The binder covered a broad surface of bacterial methylenetetrahydrofolate reductase, an enzyme of folate metabolism. That surface took in a pocket lined by strands and loops, a helix bearing an exposed tryptophan, and another helix rich in lysine and arginine. The binder was a 74-residue minibinder that met it with two helices and a long loop.

Target sequence: MFDKKSKFLFTAETTPNISTDLAASAGRIDELVNLADAVNVTDSPNCKVRLSSLLVASAIKAKGLDVVLQVTGRDRNRVALESEILGALSVGINKILCLSGDQPGTGGPVVVNELNSLGLTQLCQQISGGALTDGTKIDGPAKIYAGSADDIYSHLADPSARNRLLAKVENGSTFIQTQYCFDLATIEEYAKQLTEHTQFQDCAFLVGMGPLASAKQADWMRKNLWGVHIPDPILQRLEESKDASKEGETICEELIEKMMDIAGISGVHLMGPNCEKRSARIISRFVRGQDLNAQS

Starting binder: RSALVEFLVDLIAFQKEEGTLLVPADDADEIVNQFLDDTFAGYSPGGEFPVPSVEEARAELSPEEIEELIERLQ

None of these binders was made or assayed, so every structure and every effect on binding is a computed prediction. Each mutant was built from the best design so far, the incumbent, and compared with it. Substitutions always refer to the binder.

E18K, in the first helix, was far inferior by the score. The glutamate had lain against the target's K277 and R278, with a backbone hydrogen bond to K277 and a salt bridge to R281, although the like charge of target E249 was close by. Lysine kept none of this and only grazed target S245. The positive patch probably repelled it, and the starting design stayed in place.

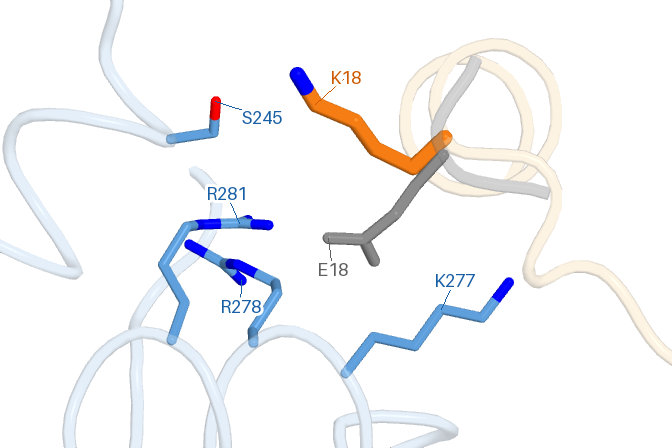
E18K near target S245, K277, R278 and R281, with the old side chain gray, the new one orange and target residues blue. Here and below, any dashes link polar atoms that lie close in one sampled model; the text follows the consensus of the predictions, so the two can differ.

The loop substitutions P45Y and G47V together were predicted to impair binding severely. Where proline had touched the target's Q179 and M271, tyrosine also reached L97, Q177, T178 and H269 and hydrogen-bonded to Q177. Valine met target L99 and G101 but lost the glycine's backbone hydrogen bond to D102. A branched residue may have restricted a loop that needed glycine's freedom, though either substitution could have been responsible.

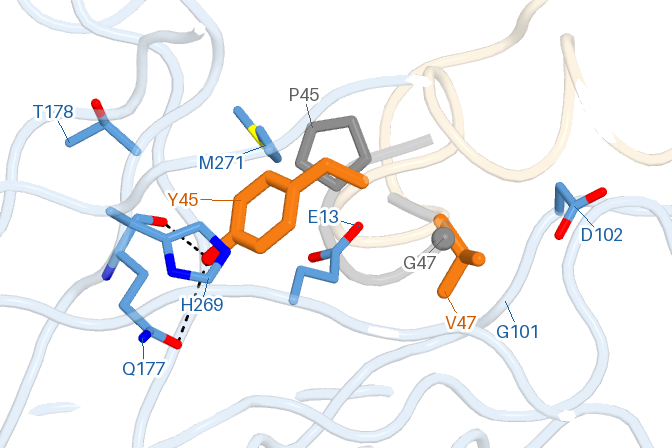
P45Y and G47V with target G101, D102, Q177, T178, H269 and M271.

Combining F7V and E18W in the first helix gave a mutant inferior by the score. Valine retained the phenylalanine's neighbors, target K216, Q217 and W220, with less surface to offer them. Tryptophan rested against the target's K277, R278 and R281 without the salt bridge or backbone hydrogen bond. This again suggested that the basic patch preferred an acid, but the smaller residue at position 7 may also have contributed.

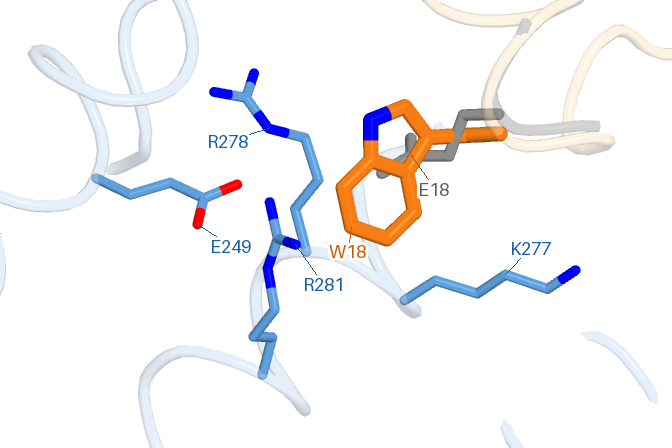
E18W beside target E249, K277, R278 and R281.

S44L, in the loop, was predicted to weaken binding greatly. Serine had only brushed target E13, and leucine made merely glancing contact with E13, N46, D102, Q179 and M271. Farther away, binder E18 lost its packing against target K277 and R278. A bulky nonpolar group in these mostly polar surroundings may have shifted the binder.

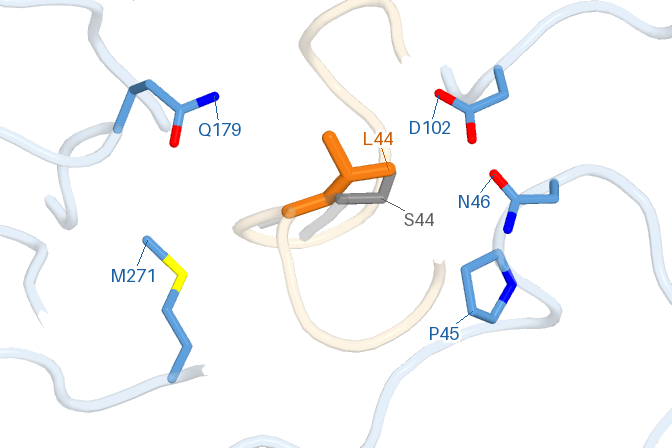
S44L among target P45, N46, D102, Q179 and M271.

Shortening a loop acid by E48D was inferior by the score. Aspartate kept the contacts with target L99 and S100 and the hydrogen bond to the S100 backbone, added another to the G101 backbone, and no longer reached A149. The charge was unchanged, so glutamate's extra length presumably suited the site better.

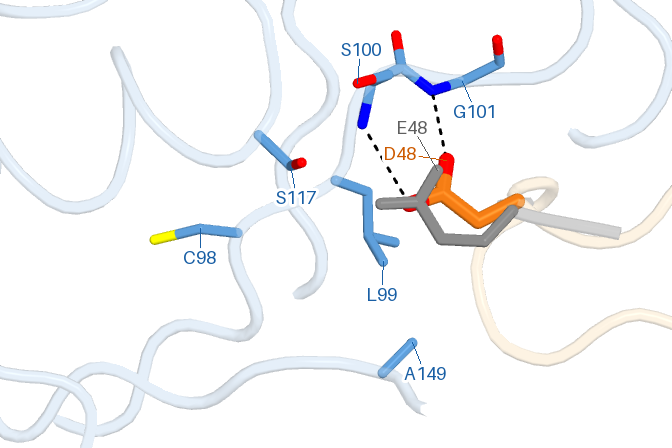
E48D with target L99, S100, G101 and A149.

A3I with P45L was predicted to improve binding. In the first helix, alanine had made no lasting contact, whereas isoleucine reached the target's W220. In the loop, leucine kept target M271 and exchanged Q179 for A149 and Q177, while binder E48 lost touch with A149. Both substitutions plausibly buried more nonpolar surface, and their shares could not be separated. The pair was carried forward as the new incumbent.

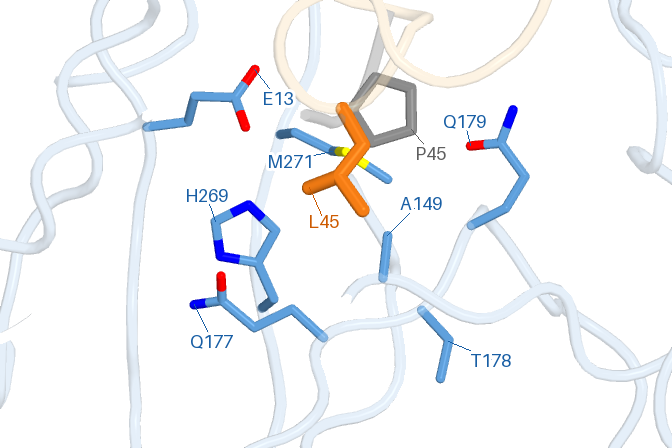
P45L among target A149, Q177, Q179 and M271.

Placing two acids in the loop, Y43D and P50D, proved far inferior by the score. Tyrosine had nestled among the target's Y180, W220, M221, L225 and P273 and hydrogen-bonded to Q217. Aspartate formed hydrogen bonds with Y180 and, through its backbone, Q179, but lost Q217, W220 and M221. Replacing the proline removed its contact with target W226, and binder F49 parted from that ring too. Charged groups were probably a poor exchange at these hydrophobic sites.

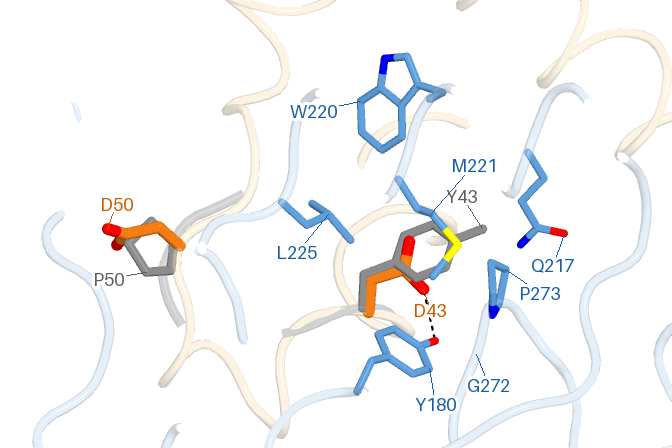
Y43D and P50D with target Y180, Q217, W220, M221, L225 and P273.

The mutant carrying E30R and G46N was predicted to bind less well. Position 30, in the second helix, had no stable contact as either residue. The loop glycine had only skimmed the target, while asparagine pressed against its T42, D43, P45 and L99 and hydrogen-bonded to Q70 and the D43 backbone. Next door, binder L45 gained target T178 but lost A149 and Q177, so the added side chain may have displaced its neighbor.

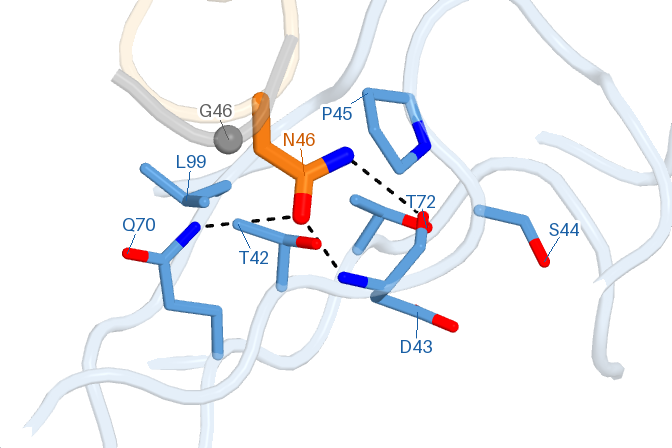
G46N near target T42, D43, P45, Q70 and L99.

F14Y and F49K together were inferior by the score. In the first helix, tyrosine kept target S245 and R278 and added hydrogen bonds to R278 and R281. In the loop, lysine gained a salt bridge to target D151 and a hydrogen bond to the W226 backbone, but gave up the phenylalanine's contacts with A149 and D150. Binder P50 also left target W226. The new polar bonds may not have repaid the lost aromatic packing, although neither substitution was tried alone.

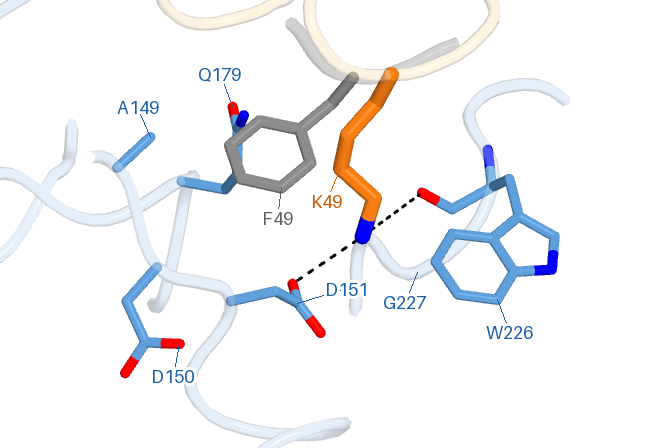
F49K with target A149, D150, D151, Q179 and W226.

Y43F, which removed only a hydroxyl, was superior by the score and entered the incumbent. The ring stayed among the target's Y180, M221, L225 and P273, losing the hydrogen bond to Q217 and, in this model, contact with W220. Binder S44 gained a hydrogen bond to target Q179 and binder P50 a backbone bond to W226, while binder G47 lost its bond to D102. This largely nonpolar site seemed to favor a side chain with no polar group to bury.

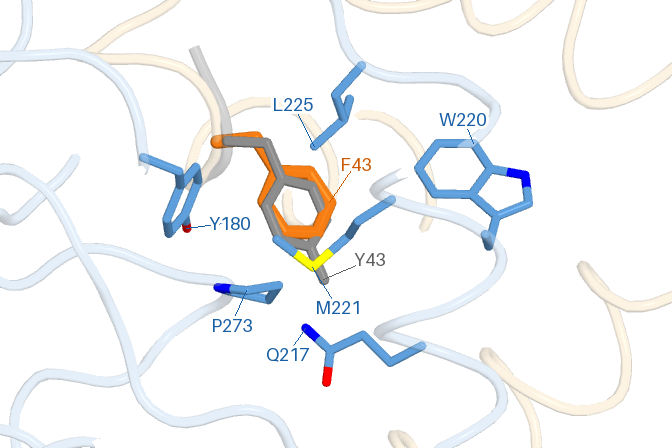
Y43F among target Y180, Q217, W220, M221, L225 and P273.

A large predicted loss of binding followed T20Y with S44V. Tyrosine, just past the first helix, added target N274 to the threonine's contact with K277. Valine touched the target's P45 but could not keep the serine's hydrogen bond to Q179, and the backbone bond between binder P50 and target W226 also disappeared. Taken with S44L, this suggested that position 44 needed to stay small and polar, though the tyrosine may have shared the blame.

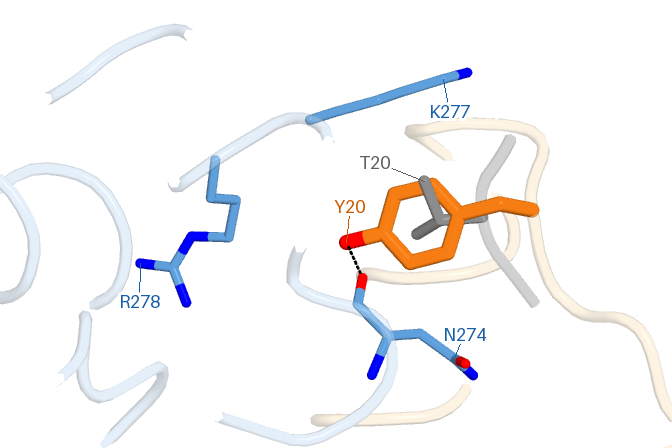
T20Y beside target N274, K277 and R278.

F7I with Q15E, both in the first helix, was inferior by the score. Isoleucine held the same target neighbors, K216, Q217 and W220. Glutamate traded the glutamine's hydrogen bond to the backbone of target P273 for one to N274, and binder S44 lost its bond to Q179. Glutamate cannot donate to a backbone carbonyl as glutamine can, but the loss of the aromatic ring was an equally plausible cause.

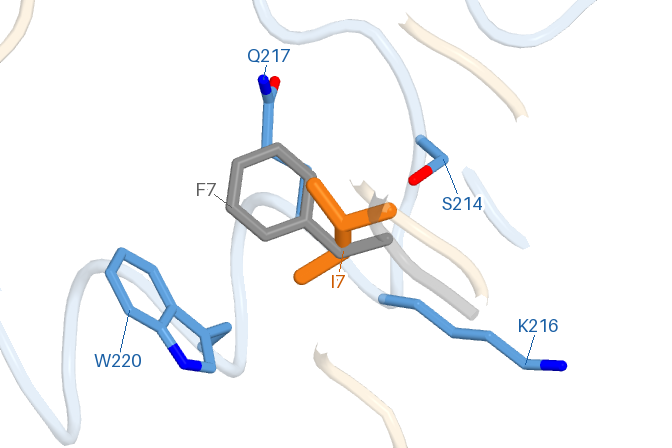
F7I with target S214, K216, Q217 and W220.

Trimming two phenylalanines by F14V and F40L was predicted to improve binding. Valine, in the first helix, kept target R278 and released S245, while leucine, in the second, stayed against W220. Binder E18 moved its packing from target K277 to R278 and gained a salt bridge there, and binder D10 hydrogen-bonded to target S214. The smaller valine may have made room for that salt bridge, but its effect was not isolated. Both substitutions joined the incumbent.

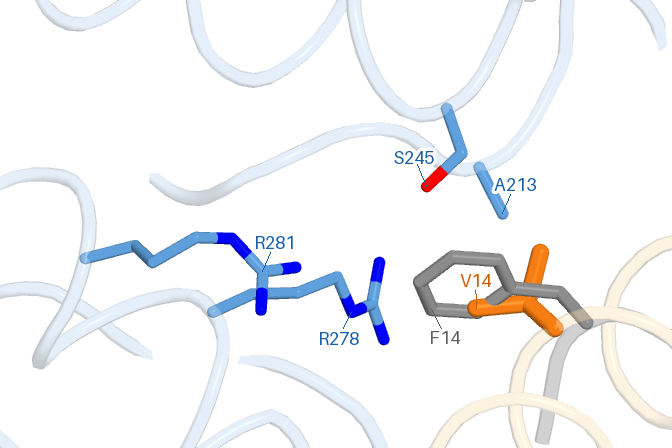
F14V near target A213, S245, R278 and R281.

F43L left the score about level and was not retained. Leucine kept the target's Y180, M221 and P273, lost W220 and L225, and made a backbone hydrogen bond to Q179 as binder S44 lost its own. Nonpolar character apparently mattered more here than aromaticity.

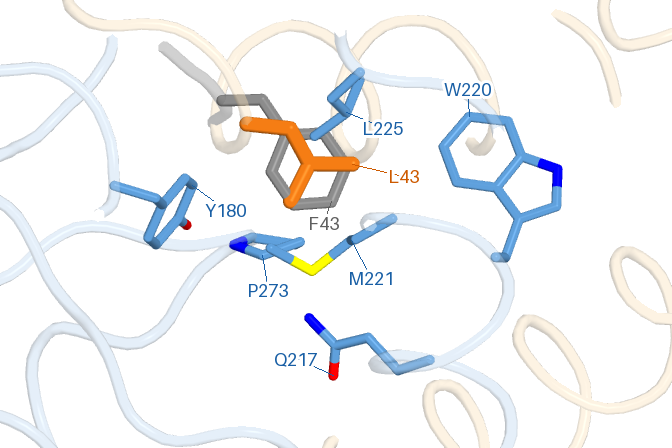
F43L among target Y180, W220, M221, L225 and P273.

Removing two acids from the first helix, by E6M and D10Q, made little difference to predicted binding. Methionine lay against target K216 without the glutamate's salt bridge, and glutamine preserved the aspartate's hydrogen bond to S214. The salt bridge may have been worth little because water competes well for such charges. The incumbent stood.

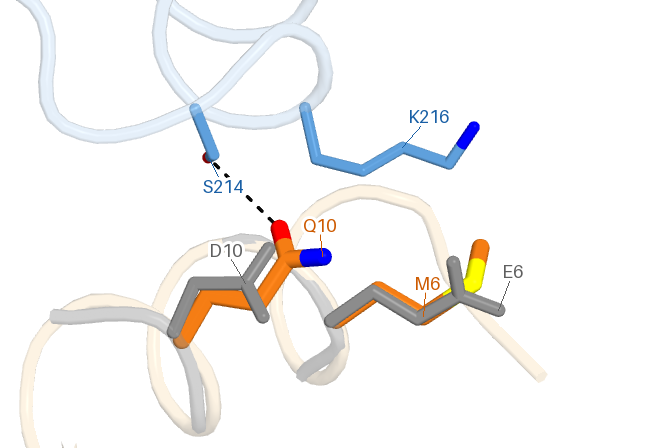
E6M and D10Q with target S214 and K216.

G42V with E60K was predicted to impair binding. At the end of the second helix, valine touched target G272 and P273 but lost the glycine's backbone hydrogen bond to G272. In the third helix, lysine lost the glutamate's hydrogen bond to target W220 and found no other partner. Binder L45 also withdrew from target Q177 and T178. Valine may have obstructed a close backbone approach, though either lost bond could have mattered.

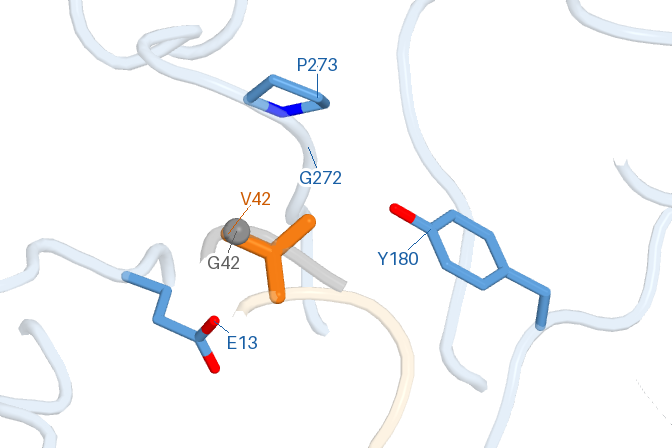
G42V near target E13, Y180, G272 and P273.

L22I with L45F was neither superior nor inferior by the score to any clear degree, and was not adopted. Isoleucine, in the loop after the first helix, settled against target R28, which leucine had only grazed. Phenylalanine kept the target's A149, Q177, T178 and M271 and exchanged H269 for Q179, amid a reshuffling of the loop's hydrogen bonds. The pocket thus seemed able to accept a ring, so bulk at position 45 was an unlikely sole explanation for the result of P45Y with G47V.

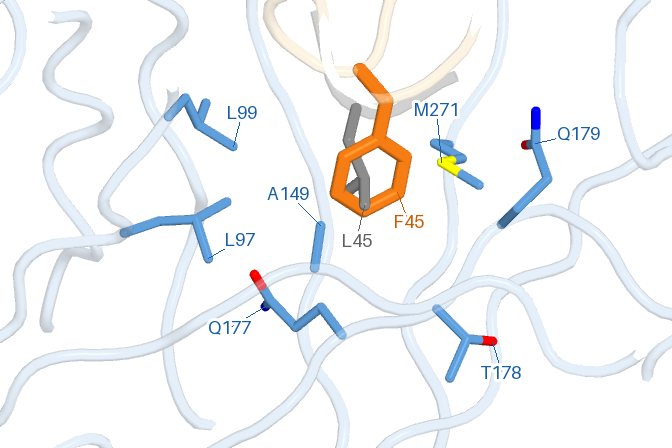
L45F among target L97, A149, Q177, T178, Q179 and M271.

The best design overall carried A3I, F14V, F40L, Y43F and P45L. It was far superior to the start by the score, and its interface was predicted with confidence.

Final binder: RSILVEFLVDLIAVQKEEGTLLVPADDADEIVNQFLDDTLAGFSLGGEFPVPSVEEARAELSPEEIEELIERLQ

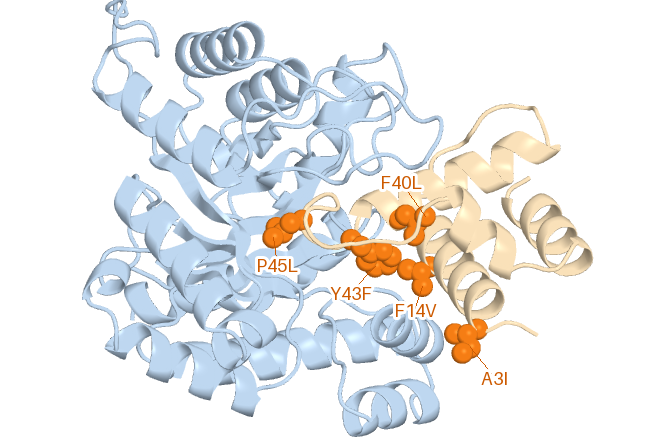
The final complex, with the target pale blue, the binder pale orange and the side chains that differ from the start as orange spheres.

The predictions favored a hydrophobic center with well-placed polar partners around it. The target's W220 was covered by binder I3, L4, F7, L40 and P52, and mutants with a smaller branched residue at position 7 fared worse. Position 43 was best served by phenylalanine or leucine against target Y180, M221 and P273. A sizeable nonpolar residue suited position 45, near target A149 and M271, and the better designs kept F49 and P50 against target W226.

Among the polar positions, the models favored glutamate at 18, facing target R278 and R281, serine at 44 and glutamate over aspartate at 48. Binder D37 and D38 paired with target R50, but were never varied. Positions 6 and 10 appeared tolerant. The clearest things to avoid were a positive charge at 18 and a bulky hydrophobe at 44. Paired substitutions also cautioned against charges at 43, 49 and 50 and against replacing the glycines at 42, 46 and 47, even when the new side chain made additional contacts.